Engineer: The target is acyl-CoA binding protein 3, isoform A, from Cyclorrhapha: MVSFEEATELANKFTKKPTDAEFLEFYGLFKQATVGDVNIEKPGALALKDKAKYEAWSSNKGLSKEAAKEAYVKVYEKYAPKYA

The starting binder is a nanobody, numbered sequentially rather than by an antibody scheme: AVQLQASGGGFVQPGGSLRLSCAASGFTSDFSSGGWFRQAPGKEREFVSAINFDMDRTYYADSVKGRFTISRDNSKNTVYLQMNSLRAEDTATYYCARSSGVGFNQIRRPEEYDVWGQGTQVTVSS

Predicted complex (target, then binder):
């Protein structure tokens, strides 16, 4: 229903804070949709937040940018009732 | 320890421009957001602009949209605020900040920021 671009704008307006795991669902698909497959080295073990972001992005490896945009919209629709 | 140095403030006429810089030094790898806040005498600190480094998403207070632009130079660990079309009501001390964990609209909340720089004064006067 909404476009990827609309979904990113609406998610940016969430007034309630999603959990870290929920944020990472958005983050991983956003990076896949805008950059494509993960293109950074795996962070070291002590960089826990950077490692979680890397894993969220890399878990989408292989999705086309178009498929990742569609998946992002679905994640937005899943969480909008709770956080919009 | 991480330290933030805000600079670039000054005196400017209405309609003028200034560019603020917020350079970070120390261990900076866990920050995910940079923000600018301002405080005029007798007022509470208010949100101006922020950038989420993870998604390259920018946020602006309604009062500054279209006039201010936030950006980042990752190679220099520096966040910039380009302020155009300045007005008298933009007069304030401007503070920069960094956060390790915010995203979405929470990036507007000062309590979500871990590290704060000292302010730089911006004065817009005829």
């Amino acid at each position: 229903m909404v476009s990827f671009e609309e979904a990113t704008e609406l998610a940016n307006k969430f007034t309630k804070k999603p959990t870290d795991a929920e944020f990472l669902e958005f983050y991983g698909l956003f990076k896949q949709a805008t950059v494509g497959d993960v293109n950074i080295e795996k962070p070291g073990a002590l960089a826990l937040k950077d490692k979680a972001k890397y894993e969220a992005w890399s878990s989408n490896k292989g999705l086309s940018k178009e498929a990742a945009k569609e998946a992002y919209v679905k994640v937005y629709e899943k969480y909008a009732p709770k956080y919009a | 320890a991480v330290q933030l140095q805000a600079s670039g403030g000054g005196f400017v006429q209405p309609g003028g421009s200034l560019r603020l810089s917020c350079a970070a030094s120390g261990f900076t790898s866990d920050f995910s957001s940079g923000g600018w806040f301002r405080q005029a005498p007798g007022k509470e600190r208010e949100f101006v602009s922020a950038i989420n480094f993870d998604m390259d998403r920018t946020y602006y207070a309604d009062s500054v949209k279209g006039r201010f632009t936030i950006s980042r130079d990752n190679s220099k660990n520096t966040v910039y605020l380009q302020m155009n079309s300045l007005r008298a009501e933009d007069t304030a001390t401007y503070y920069c900040a960094r956060s390790s964990g915010v995203g979405f609209n929470q990036i507007r909340r000062p309590e979500e920021y871990d590290v704060w720089g000292q302010g730089t004064q911006v004065t817009v006067s005829s």

How does it sit?

Analyst: All structures and outcomes here are computed, and none has been checked by experiment. The nanobody covers a largely helical surface. M55 in CDR2 lies against an aromatic patch of target F23, F26, Y27 and F30, and F104 in CDR3 nestles beside it. Around them, binder D54, R57 and E112 form salt bridges with target K53, E9 and K17, respectively. In CDR1, D30 sits near a like charge, target D50.

Engineer: What does M55->Y do?

Analyst: Computed binding goes down sharply. Methionine rests on the target's aromatic patch, while the mutant has no reliable pose. Tyrosine's shape or polar hydroxyl may suit that greasy surface poorly.

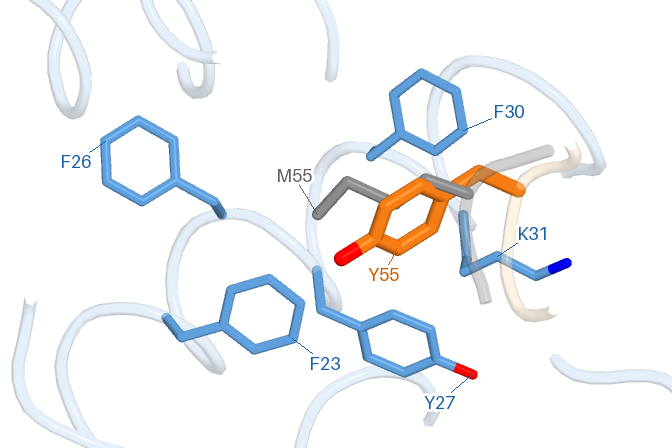
M55->Y overlaid on the parent's pose, with the old side chain gray, the new one orange, and target F23, F26, Y27 and F30 blue. The close-ups each come from a single predicted structure, whose polar contacts are dashed; the text counts only contacts that most of the models share.

Engineer: And N105->F, in CDR3?

Analyst: It is expected to hurt. Asparagine lies against target K13 in the parent. The mutant cannot be placed with confidence, so what the ring does is unclear.

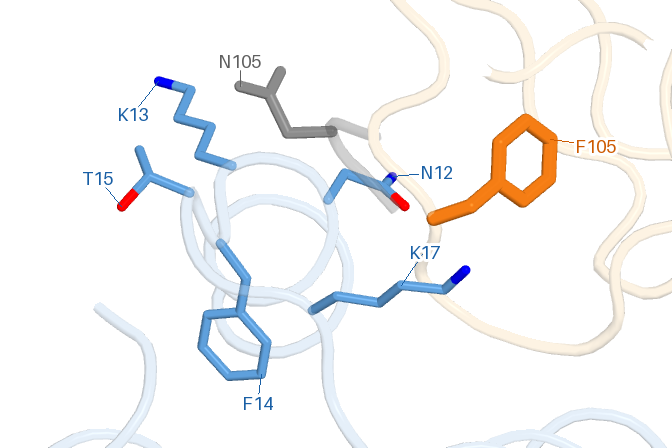
N105->F overlaid on the parent's pose, near target N12, K13 and F14.

Engineer: How about R109->Y, in the same loop?

Analyst: This mutant comes out behind in the prediction. Arginine hydrogen-bonds to the backbone of target T15. Tyrosine may lack the flexible reach to do so, but there is no dependable pose to check.

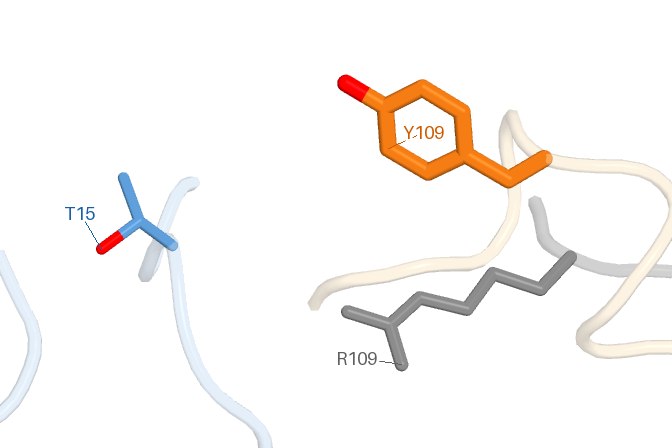
R109->Y beside target T15.

Engineer: What happens with S32->D, in CDR1?

Analyst: Computed binding drops. Serine only grazes target K53. An acid near a lysine might seem attractive, but the mutant's placement is uncertain, so contacts cannot explain the loss.

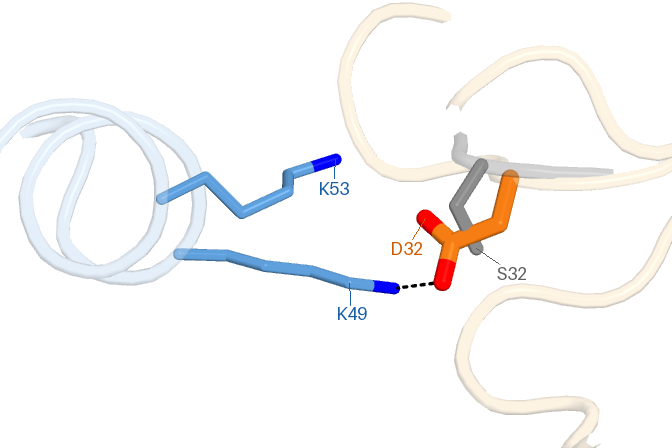
S32->D with target K49 and K53.

Engineer: And F104->I?

Analyst: It is expected to hurt badly. The parent's ring fits among target A11, N12, F14, P18, F23 and F26, whereas the mutant finds no convincing pose. Isoleucine is also hydrophobic, but probably too short and branched to span that surface.

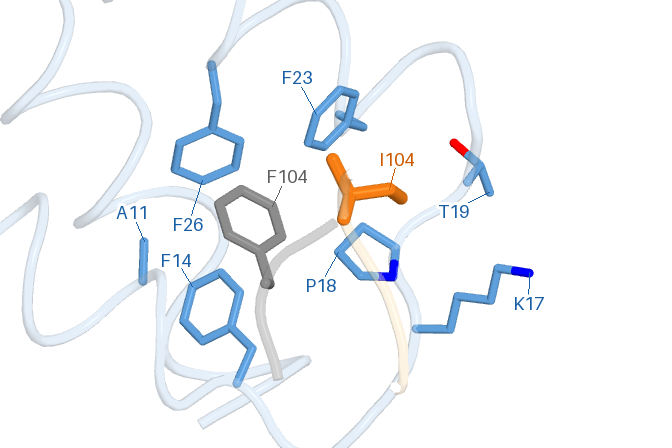
F104->I overlaid on the parent's pose, among target A11, F14, P18, F23 and F26.

Engineer: What about N105->T?

Analyst: It falls behind the parent in the prediction, with no trustworthy pose to show whether the contact with target K13 survives. Since both a small polar residue and a large ring lose here, asparagine's particular geometry may matter.

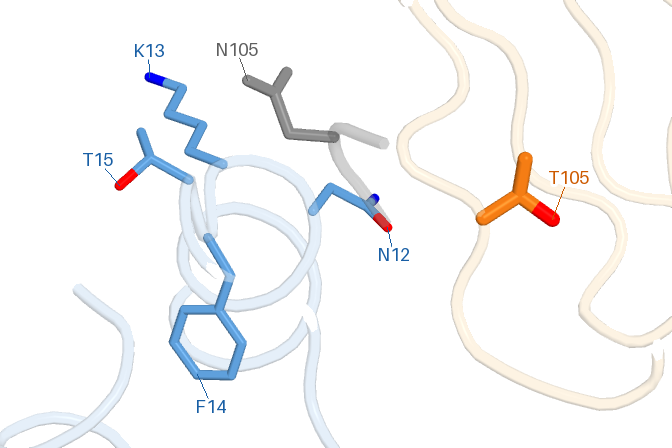
N105->T overlaid on the parent's pose, near target N12, K13 and F14.

Engineer: How does M55->F fare?

Analyst: Computed binding goes up, and this mutant becomes the parent. The ring meets target F23, Y27 and F30, though methionine's contact with target F26 is absent in this pose. Binder F27 also gains contact with target A47, and binder D54 with target F23. The patch evidently accepts a ring, which suggests that tyrosine's problem is its hydroxyl, a group that is costly to bury without a partner.

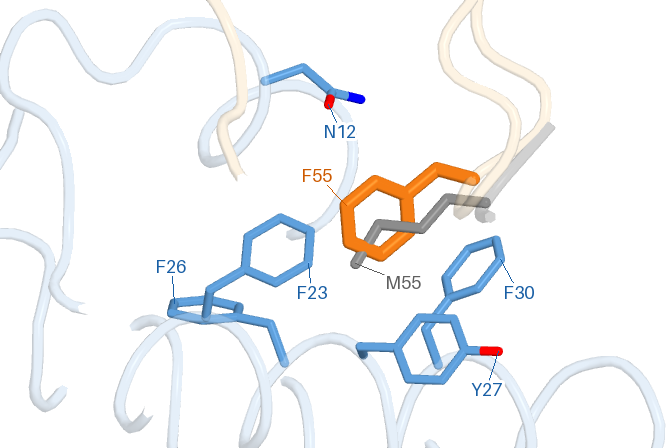
M55->F among target F23, F26, Y27 and F30.

Engineer: With F55 in place, what does D30->S do?

Analyst: It is expected to hurt. Despite the nearby like charge, aspartate hydrogen-bonds to the backbone of target L48, K49 and D50 and rests against A47 and K49. Serine has only a hydrogen bond to target D50. Losing that network probably costs more than removing the repulsion saves.

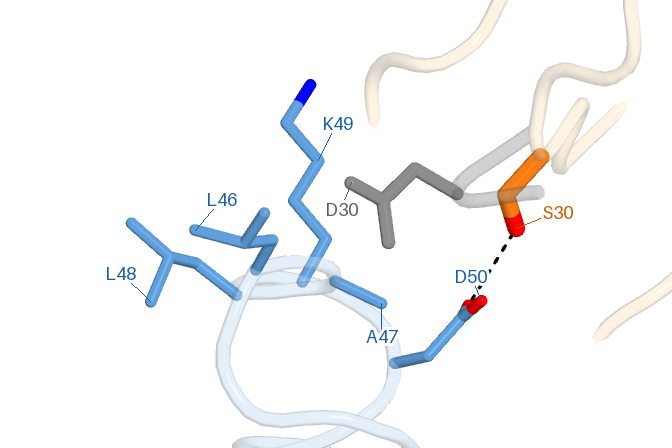
D30->S beside target A47, L48, K49 and D50.

Engineer: And V102->F, in CDR3?

Analyst: It comes out ahead in the prediction and is carried forward. Valine touches target D20 and F23. Phenylalanine keeps both and extends to target L24, K49 and K53, while binder S32 gains a hydrogen bond to that K53. The wider coverage likely helps, since lysine's long carbon chain offers a surface for a ring.

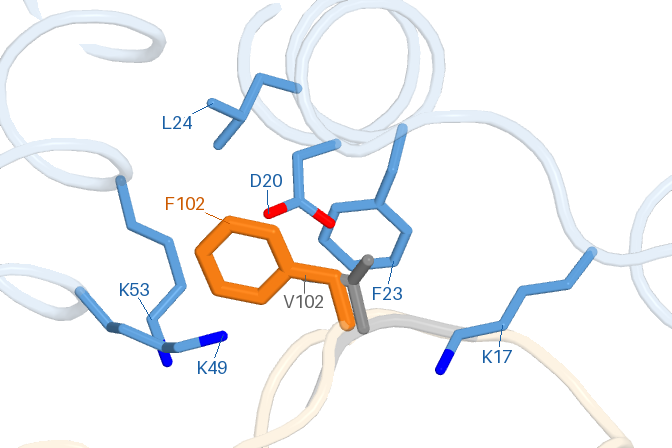
V102->F with target D20, F23, L24, K49 and K53.

Engineer: What does D30->S do on this parent?

Analyst: Computed binding is about level, and the parent keeps D30. Serine bonds to target D50 but gives up the wider backbone network. Binder F27 loses target L46 and A47, and binder D54 loses packing against target K53. Meanwhile, binder R57 gains contacts with target T8 and E9, which may compensate. An edit's effect can depend on its background.

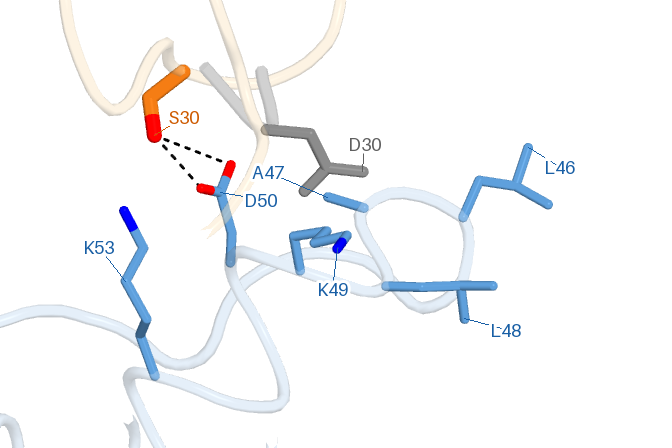
D30->S with target A47, L48, K49, D50 and K53.

Engineer: How about S32->E?

Analyst: Computed binding falls steeply. Glutamate replaces serine's hydrogen bond to target K53 with packing and a salt bridge, but it also approaches the acidic target D50. Repulsion and the cost of stripping water from a charge may outweigh the new pairing.

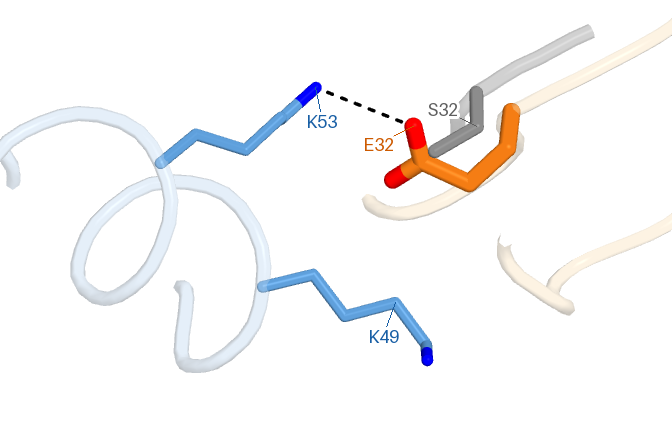
S32->E near target K49 and K53.

Engineer: And S32->Y?

Analyst: That mutant trails the parent in the prediction. Tyrosine merely brushes target K53, losing the hydrogen bond. Binder S100, F104 and Q106 also lose contacts with target K49, N12 and K17, respectively. Together with the two acids, this suggests that the position prefers something small and neutral.

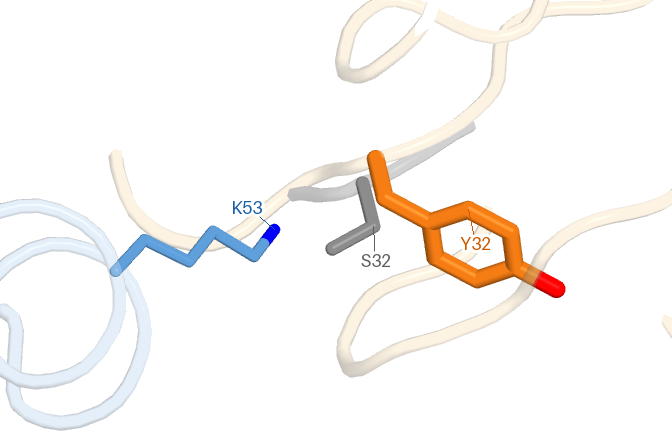
S32->Y beside target K53.

Engineer: What about G103->I, in CDR3?

Analyst: It is expected to help, and it joins the parent. Both residues only skim target F23, so direct contact does not explain the gain. Elsewhere, binder S29 meets target A47, the backbone of binder G101 bonds to target K53, and binder N105 bonds to the backbone of target F14. In exchange, binder S32 and S100 lose hydrogen bonds to target K53 and K49, and binder F104 leaves target N12. Replacing a flexible glycine may settle the loop differently.

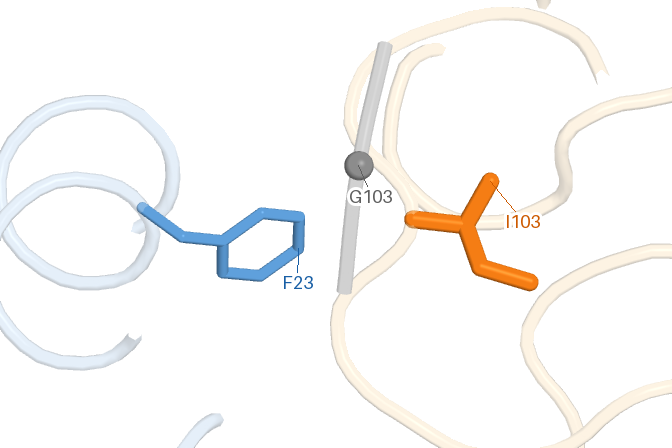
G103->I beside target F23.

Engineer: What does F27->M do, in CDR1?

Analyst: Computed binding hardly moves, so the parent stands. Phenylalanine leans on target L46, while methionine makes no lasting target contact. That contact apparently contributes little.

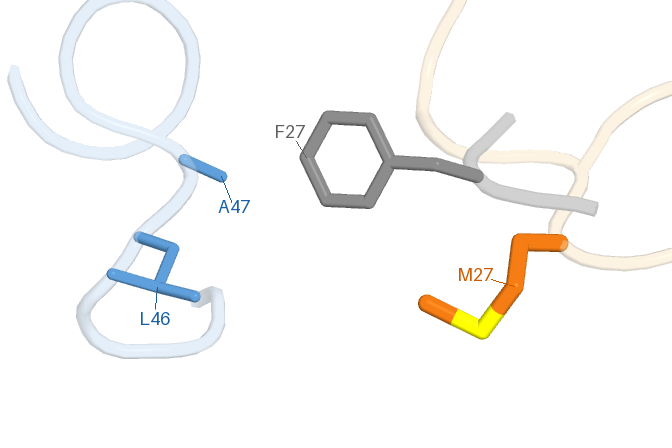
F27->M near target L46 and A47.

Engineer: And F102->P?

Analyst: It comes out far behind in the prediction. Proline retains target D20 and F23 but loses L24, K49 and K53. Binder F55 loses target F26, which it touches in this parent, and binder G101 loses its backbone bond to target K53, although binder S100 gains a bond to target K49. Proline lacks the ring's reach, as valine does, and its rigid backbone may also distort the loop.

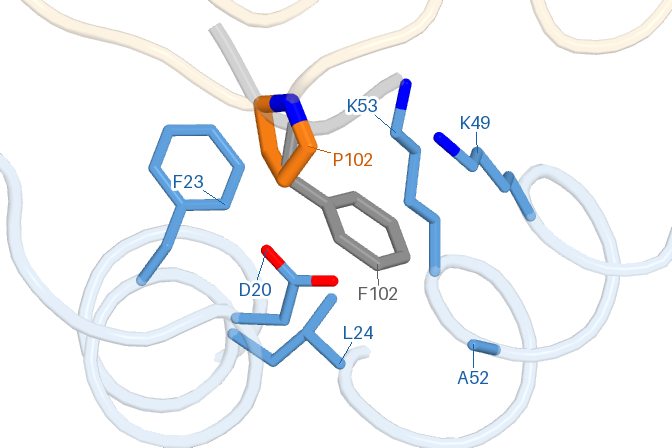
F102->P with target D20, F23, L24, K49 and K53.

Engineer: How does F27->I compare?

Analyst: It ties with the parent in the prediction and is not kept. Isoleucine lets go of target L46. Binder S29 and D30 lose target A47, and D30 also loses its bond to the backbone of target L48. New contacts of binder D30 with target D50 and binder S32 with target K53 may offset this.

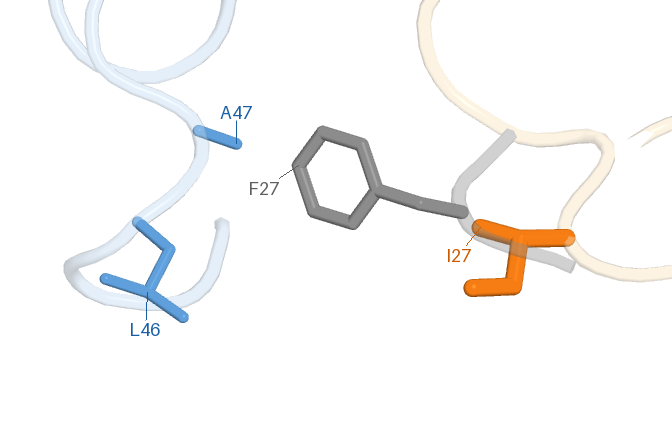
F27->I near target L46 and A47.

Engineer: And F27->L?

Analyst: It is expected to make little difference, so F27 stays. Leucine has no stable hold on the target. The same contacts with target L46, A47 and L48 disappear, while binder S32 regains its hydrogen bond to target K53. The ring appears dispensable here.

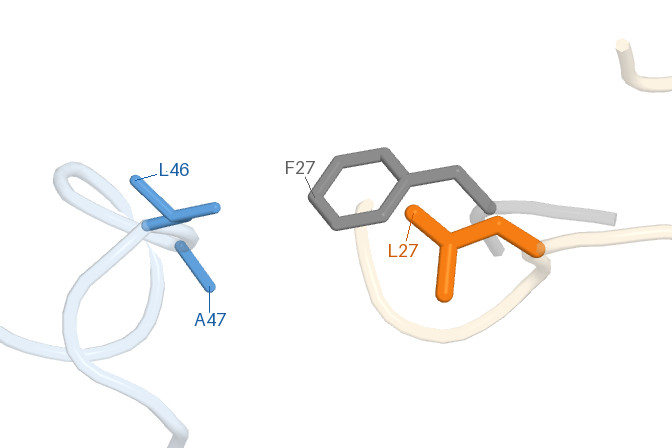
F27->L near target L46 and A47.

Engineer: Which design is best overall?

Analyst: The one carrying M55->F, V102->F and G103->I, which comes out far ahead of the start in the prediction and has a confidently modelled interface: AVQLQASGGGFVQPGGSLRLSCAASGFTSDFSSGGWFRQAPGKEREFVSAINFDFDRTYYADSVKGRFTISRDNSKNTVYLQMNSLRAEDTATYYCARSSGFIFNQIRRPEEYDVWGQGTQVTVSS

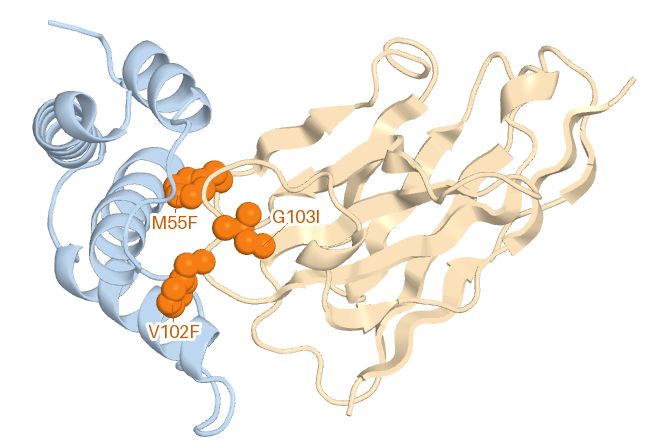
The final complex, with the target pale blue, the binder pale orange, and binder F55, F102 and I103 as orange spheres.

Engineer: So what does this target want from a binder?

Analyst: The predictions favor phenylalanines gathered around target F23. Binder F55 covers the patch with target F26, Y27 and F30, binder F102 reaches target L24, K49 and K53, and binder F104 extends toward target F14 and P18. Between the CDR3 rings, isoleucine is preferred to glycine at 103, possibly for loop shape.

At the binder's polar rim, they favor keeping S32, N105 and R109. Aspartate at 30 matches or beats serine, depending on the parent, while position 27 tolerates several hydrophobic side chains. They argue against tyrosine at 55, isoleucine at 104, proline at 102, and an acid or tyrosine at 32, even where a salt bridge is on offer.